The binder is a nanobody of 119 residues, and its target is a DUF4258 domain-containing protein from Synechococcales.

Target sequence: MQFSQHALDKCALYGVNPELVQDALASGETFLDLNRGGSRARVFEFLDRPWVAVLTPDDARVITVYPTDQRTVEARRAGGRWLFLNR

Starting design: QVQLVESGGGLVQAGGSLRLSCAASGYTSSIGAAGWYRQAPGKERELVAGINRSGGATWYADSVKGRFTISRDNAKNTVYLQMNSLKPEDTAVYYCAADSAQPKRLAYWGQGTQVTVSS

Folding the sequences together gives this model.
């Protein structure tokens, strides 16, 4: 999976190795963000917290990546905004 | 305990219409984000339509845009899929699923309803 320049810039901003992020996101769960036109958000565990990778529709490229928290993940799910893609 | 039950599947000629229903039961106020998924023989299951909790935002796979409409009635805790202009390639088992909103459980799934579109 390739990282966009913006995703690489985010990794540098957060002080994380893109190769390690790429390894961690492989086991994540992908959701559609229904409030953003079905944008793909992969939620994965990295450095003892949840992170989000926004993916292209073909899952070939990481558009951006950012750390989040469990409360936000739960709110996106419980609020009915995120729908799992398949699994 | 939440259960999802699909109904409305069947055999229909190409160009016809079907309306699927997914009724949720159990103790809950309303189901969250929900979707219709389908699995044709020999293929992986795919999401064809999704709807947020309020019904204000929907999503459709390109293969069904303009032909399928997802909707919900939260007073009845039911999600619908109106399928128009059906094609033989729409033949599949259709599953309703909803986010469980639980940390260790991703989703509740229905048992599926068969849709067969003959040419």
């Amino acid at each position: 999976m390739q990282f966009s320049q913006h995703a690489l810039d985010k990794c540098a901003l957060y002080g994380v190795n893109p190769e390690l992020v790429q390894d961690a996101l492989a086991s994540g769960e992908t959701f559609l963000d229904l409030n953003r036109g079905g944008s793909r958000a992969r939620v994965f565990e990295f450095l003892d917290r949840p992170w989000v990778a926004v993916l292209t529709p073909d899952d070939a490229r990481v558009i951006t990546v950012y750390p989040t928290d469990q409360r936000t993940v739960e709110a996106r799910r419980a609020g009915g905004r995120w729908l799992f893609l398949n699994r | 305990q939440v259960q999802l039950v699909e109904s409305g599947g069947g055999l229909v000629q190409a160009g016809g219409s079907l309306r699927l229903s997914c009724a949720a039961s159990g103790y809950t106020s309303s189901i969250g984000a929900a979707g219709w998924y389908r699995q044709a023989p020999g293929k992986e299951r795919e999401l064809v339509a999704g709807i947020n909790r309020s019904g204000g935002a929907t999503w459709y796979a390109d293969s069904v845009k303009g032909r399928f409409t997802i909707s919900r009635d939260n007073a009845k805790n039911t999600v619908y899929l109106q399928m128009n202009s059906l094609k033989p390639e729409d033949t599949a088992v259709y599953y309703c699923a909803a986010d469980s909103a639980q940390p260790k459980r991703l989703a509740y799934w229905g048992q599926g309803t068969q849709v067969t579109v003959s040419s």

Numbering runs sequentially along each chain, without an antibody scheme. All structures and effects here come from comparing computed models, and none is measured.

The starting design sits on a patch of target strands, flanked by loops and a helix. Its Y37, A97, L106, A107 and W109 gather around the target's F84, while its A33 and L47 meet the target's L83. CDR2 reaches the target's L32, L34, N35 and G80, and CDR3 lies against the helix at R77 and A78. Each round modifies the incumbent, the best design so far, and is judged against it.

## Round 1: position 99

The binder's D99, in CDR3, rests against the target's R77 and forms a salt bridge with it. Is D to L at position 99 bad news for binding?

Yes, predicted binding suffers badly, and no reliable pose emerges. Leucine cannot pair with arginine, so the likely cost is a lost charge partner that nothing in this design replaces. The starting design stays.

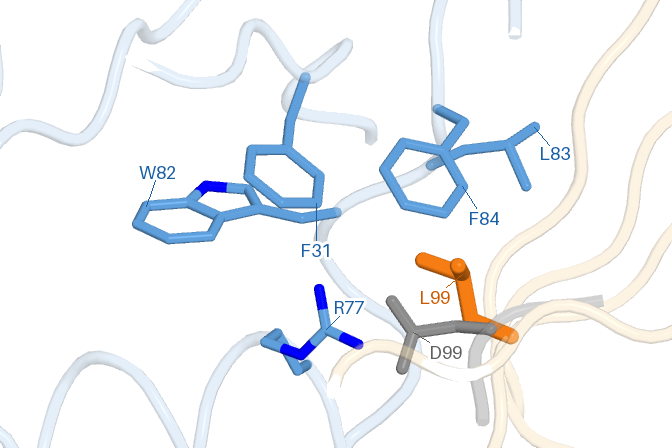
D to L at binder position 99 near the target's F31, R77, W82, L83 and F84, with the old side chain gray, the new one orange and target residues blue. Here and below, any dashes link polar atoms that lie close in one sampled model; the description keeps to bonds found in a majority of the models.

## Round 2: positions 59 and 106

The binder's W59, in CDR2, lies on the target's L32 and G38. Its L106, in CDR3, touches the target's E29, F31 and F84 and hydrogen-bonds to R77 through its backbone. Briefly, what do W to Y at position 59 and L to P at position 106 do to binding?

They are predicted to impair it. Tyrosine keeps both contacts, but proline only grazes the target's R87. The binder's L47 also loses the target's L85, and its R53 loses a backbone bond to G80. Proline's rigid ring may disturb CDR3, though neither substitution is isolated.

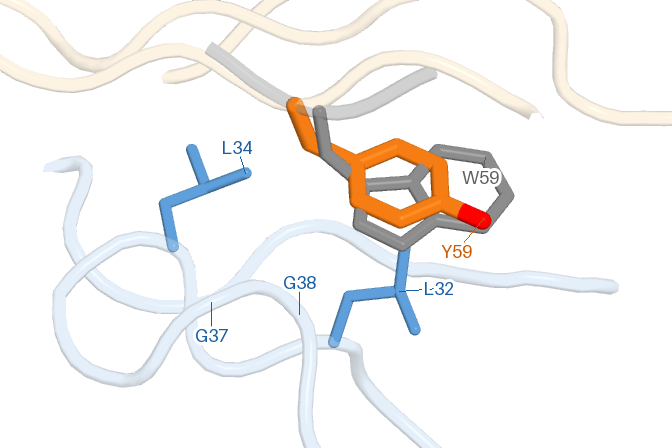
W to Y at binder position 59, with the target's L32, L34, G37 and G38.

## Round 3: position 107

The binder's A107, in CDR3, touches the target's F84. True or false: with A to G at position 107, the binder no longer binds as well as the incumbent?

False; it is predicted to bind about as well. Glycine only brushes the target's F84 and R87, and contact with the target's L85 passes from the binder's L47 to Y37. The methyl group seems dispensable, perhaps because other side chains still surround F84. With no gain, alanine stays.

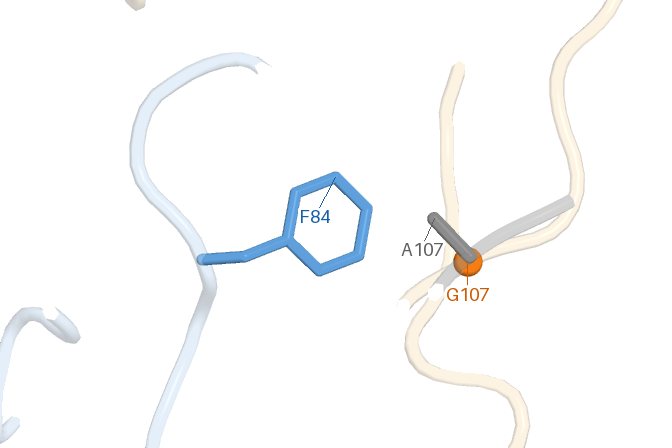
A to G at binder position 107, beside the target's F84.

## Round 4: positions 99 and 106

The binder's D99 pairs with the target's R77, and its L106 contacts E29, F31, F84 and R77. What happens with D to L at position 99 together with L to D at position 106?

Predicted binding is enhanced, and both substitutions enter the new incumbent. L99 settles against the target's F84, while D106 forms a salt bridge with the target's R87. The binder's R45 gains a hydrogen bond to the R87 backbone and its R53 presses on G80, although its Q102 loses a bond to R77.

The same leucine fares badly alone in round 1, so its value depends on position 106. The exchange probably works by keeping a hydrophobic side chain on F84 and an acid near the target's arginines. D106 is not tested alone.

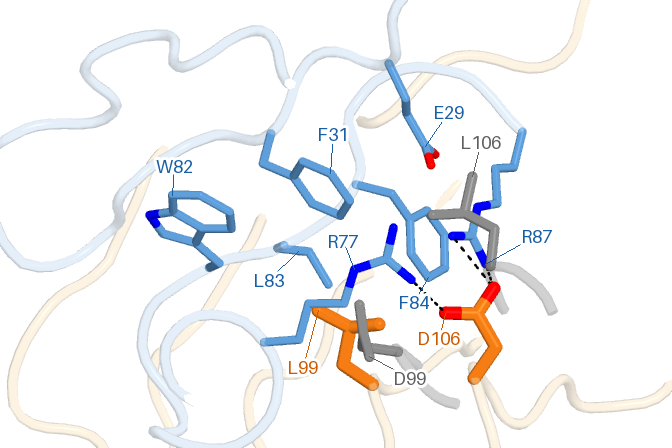
D to L at binder position 99 and L to D at 106, with target residues including F31, R77, F84 and R87.

## Round 5: position 59

The binder's W59 covers the target's L32 and G38. True or false: W to Q at position 59 would boost affinity?

False; predicted affinity drops sharply, and the model cannot place the binder with confidence. A flat ring can lie close against leucine and the exposed backbone at glycine, and flexible, polar glutamine is probably a poor replacement. Tryptophan stays.

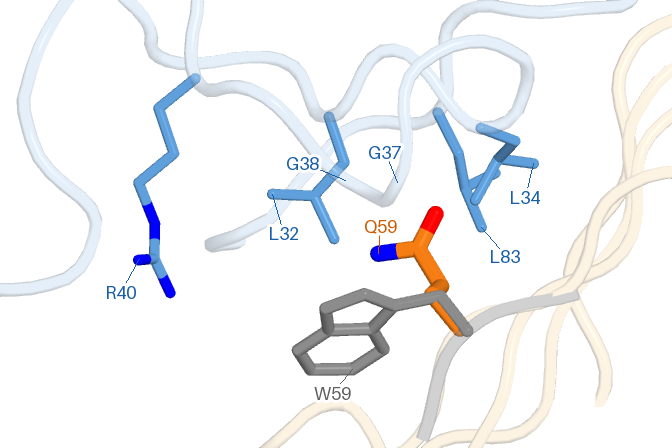
W to Q at binder position 59, laid onto the earlier pose near the target's L32, L34 and G38.

## Round 6: position 97

The binder's A97, at the base of CDR3, sits against the target's F84. Is A to S at position 97 bad news for binding?

Yes, modelled binding suffers greatly. Serine barely reaches the target's L83, the binder's A107 and W109 both lose F84, and its R45 loses the bond to R87. A hydroxyl in this nonpolar cluster may lack a hydrogen-bond partner and unsettle its neighbours.

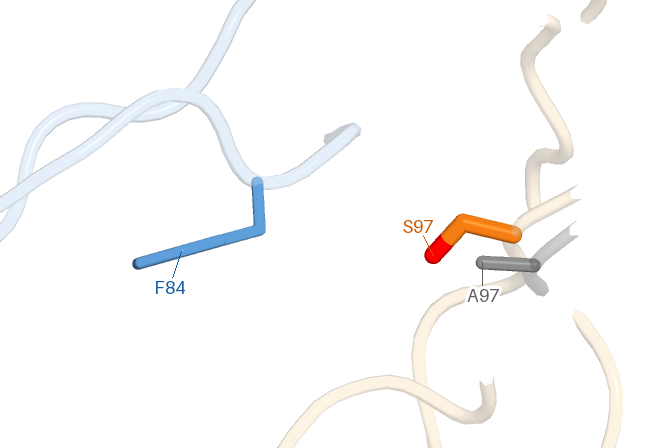
A to S at binder position 97, beside the target's F84.

## Round 7: positions 32 and 33

In CDR1, the binder's G32 skims the target's G80, and its A33 fits against G80 and L83. Briefly, how do G to I at position 32 and A to I at position 33 affect binding?

They severely impair it in the prediction. I32 grazes the target's A78, G79 and G80, and I33 holds no steady contact. The binder's W59 gains the target's L34, but its Y37 stops packing against F84 and its R53 loses both hydrogen bonds. The branched side chains probably crowd a close fit, though either could be responsible.

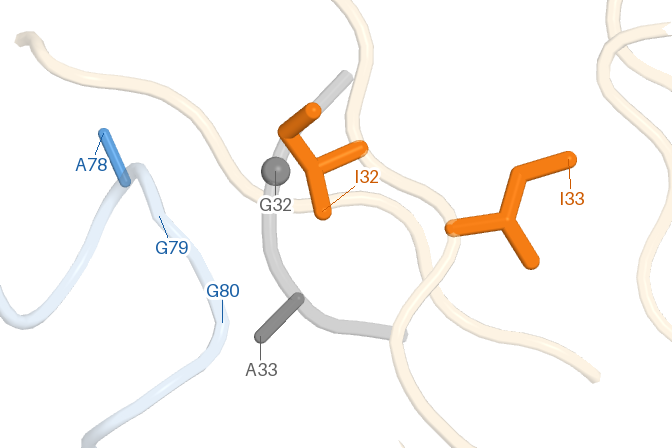
G to I at binder position 32 and A to I at 33, with the old binder laid onto the new pose by the target's A78, G79 and G80.

## Round 8: positions 57 and 106

The binder's A57, in CDR2, lightly touches the target's L34 and N35, and its D106 pairs with R87. True or false: with A to S at position 57 and D to L at position 106, the binder no longer matches the incumbent?

True, it is predicted to bind far less well, with no dependable pose. As in round 1, leucine occupies both 99 and 106, which points to the missing acid. Serine may contribute too.

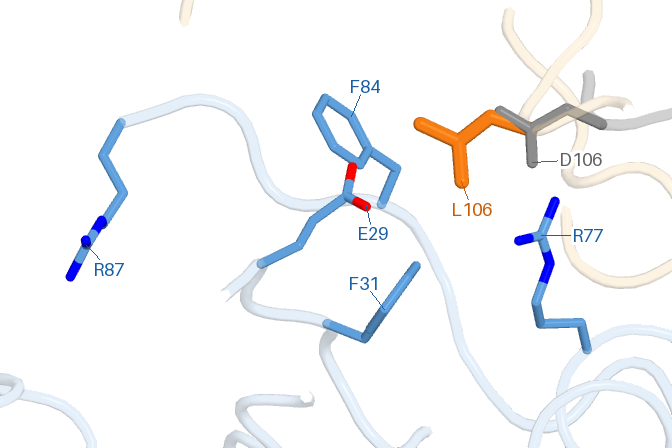
D to L at binder position 106, with the target's E29, F31, R77, F84 and R87.

## Round 9: positions 100 and 101

In CDR3, the binder's S100 brushes the target's R77 and A78, and its A101 now only skims A78. What do S to M at position 100 and A to V at position 101 do?

They greatly impair predicted binding. Valine makes firmer contact with the target's A78, while methionine finds no steady partner. These contacts do not explain so large a loss.

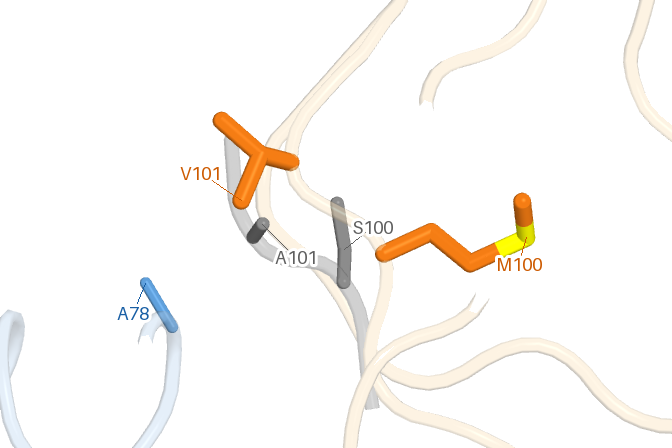
S to M at binder position 100 and A to V at 101, near the target's A78.

## Round 10: positions 52 and 53

In CDR2, the binder's N52 touches the target's L34 and hydrogen-bonds to N35. Its R53 bonds to the target's backbone at A78 and G80 and rests on G80. True or false: N to R at position 52 with R to T at position 53 would boost affinity?

False; computed affinity falls steeply, and the pose becomes uncertain. Arginine may be too long for asparagine's place, and threonine too short to cover G80, but their effects cannot be separated.

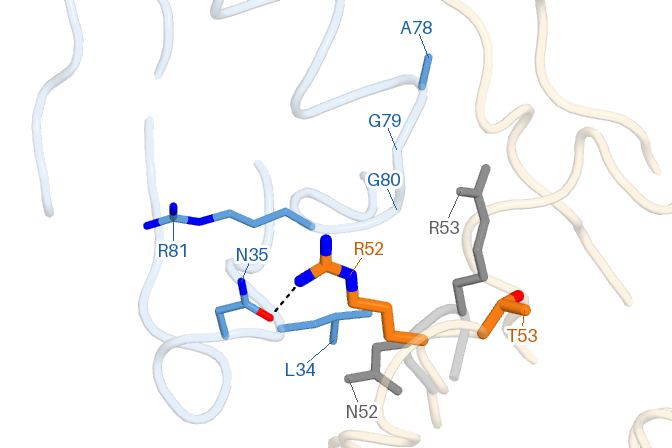
N to R at binder position 52 and R to T at 53, with target residues including L34, N35, A78 and G80.

## Round 11: positions 101 and 103

The binder's A101 and P103, both in CDR3, barely reach the target's helix, at A78 and E74 respectively. Are A to S at position 101 and P to F at position 103 bad news?

Yes, predicted binding suffers heavily. Serine still skims the target's A78, phenylalanine lies against E74, and the binder's R53 shifts its packing from G80 to G79. The contacts offer little explanation, though losing proline could loosen the loop.

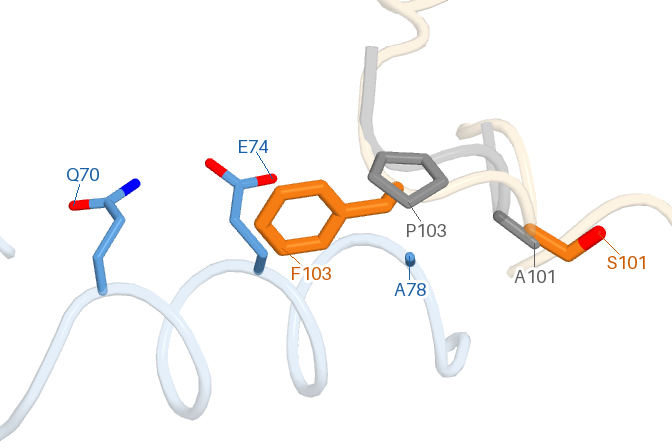
A to S at binder position 101 and P to F at 103, with the target's Q70, E74 and A78.

## Round 12: positions 32 and 50

The binder's G32 lies just by the target's G80, and its G50, in CDR2, by the target's L34 and L83. Briefly, where do G to R at position 32 and G to Q at position 50 leave binding?

Much weaker in the prediction, with no convincing pose. One or both glycines may provide clearance that a long side chain takes away.

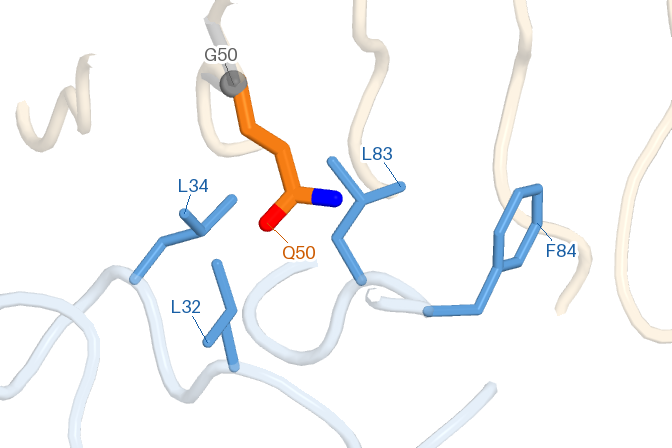
G to Q at binder position 50, laid onto the earlier pose near the target's L32, L34, L83 and F84.

## Round 13: position 34

The binder's A34, in CDR1, makes slight contact with the target's L83. True or false: with A to L at position 34, the binder no longer binds as well?

True, it is expected to bind less well. Leucine gets no better hold on the target's L83, and the binder's R53 stops packing against G80. The added bulk may nudge the neighbouring loop.

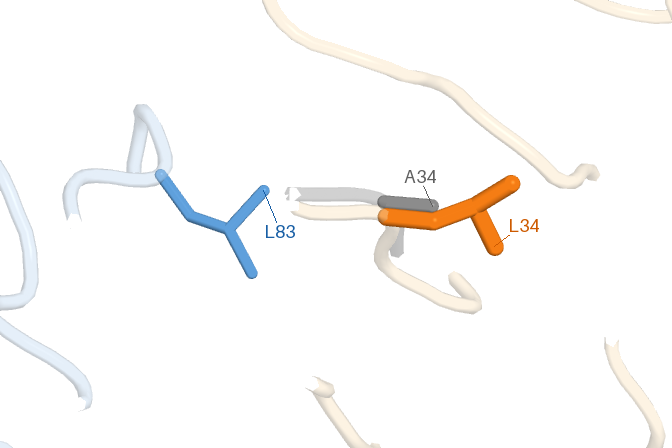
A to L at binder position 34, near the target's L83.

## Round 14: positions 52 and 59

The binder's N52 engages the target's L34 and N35, and its W59 covers L32 and G38. What is the effect of N to S at position 52 with W to Y at position 59?

Predicted binding is greatly impaired, and no trustworthy pose remains. Tyrosine keeps its contacts in round 2, which casts suspicion on serine, perhaps too short to reach the target's N35. Still, both designs with tyrosine lose ground, so it is not cleared.

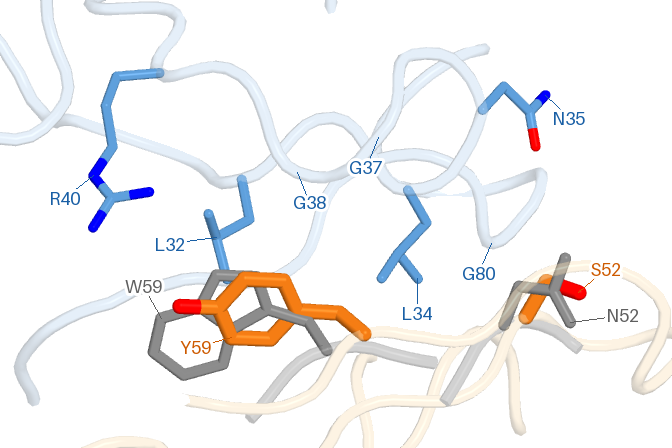
N to S at binder position 52 and W to Y at 59, with target residues including L32, L34, N35 and G38.

## Round 15: position 101

The binder's A101 barely meets the target's A78. True or false: A to M at position 101 would boost affinity?

True, predicted affinity goes up, and this design becomes the incumbent. Methionine lightly touches the target's A78, G79 and G80, while the binder's R53 loses its bond to A78. The contacts do not clearly explain the gain, although a long, flexible side chain may follow the helix end well. Valine and serine appear here only alongside other substitutions, so they offer no clean comparison.

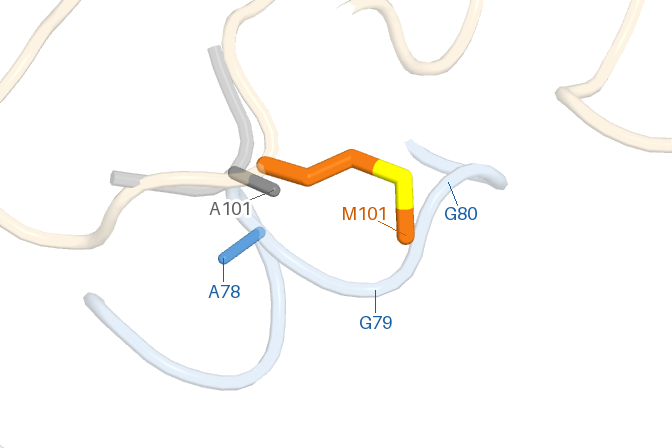
A to M at binder position 101, with the target's A78, G79 and G80.

## Round 16: positions 32 and 106

The binder's G32 skims the target's G80, and its D106 now forms salt bridges with both R77 and R87. Are G to S at position 32 and D to I at position 106 bad news?

Yes, predicted binding suffers severely, and the model finds no secure pose. Isoleucine cannot pair with either arginine, which is a plausible cause, though serine may also crowd CDR1.

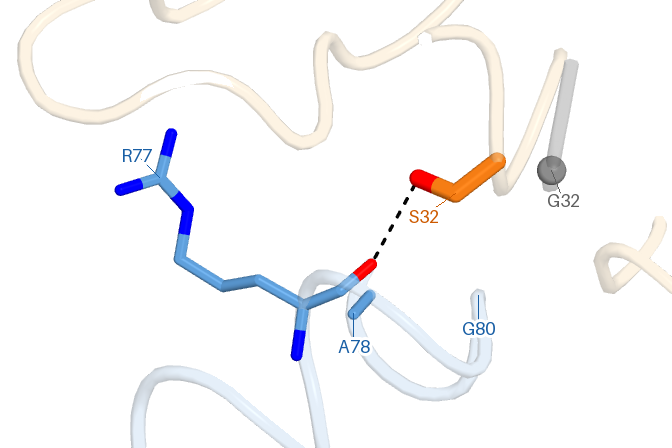
G to S at binder position 32, with the target's R77, A78 and G80.

## The resulting design

The best design comes from round 15 and carries D to L at position 99, A to M at position 101 and L to D at position 106. It is predicted to bind better than the start, with a confidently modelled interface.

Final sequence: QVQLVESGGGLVQAGGSLRLSCAASGYTSSIGAAGWYRQAPGKERELVAGINRSGGATWYADSVKGRFTISRDNAKNTVYLQMNSLKPEDTAVYYCAALSMQPKRDAYWGQGTQVTVSS

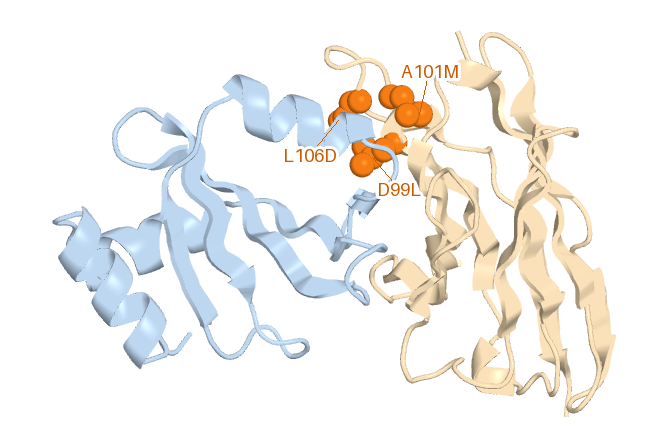
The whole final complex, with the target pale blue, the binder pale orange and the side chains that differ from the start as orange spheres.

## What this target wants

The predictions favor a nonpolar cluster around the target's F84, supplied by the binder's Y37, A97, L99, A107 and W109. L99 also reaches the target's F31, W82 and L83, and the binder's L47 covers L32, L83 and L85. Position 107 tolerates glycine, whereas serine at 97 is costly.

They also favor an acid facing the target's arginines, best provided by D106 together with L99. Every design lacking aspartate at both 99 and 106 fares far worse. Methionine is favored at 101, by the helix end.

In CDR2, the models favor keeping W59 over the target's L32, L34 and G38, N52 bonded to N35, and R53 against G80. They disfavor glutamine at 59 and leucine at 34. Enlarging binder positions 32, 33 or 50 also looks risky, though that evidence, like the evidence for 52 and 53, comes only from paired substitutions.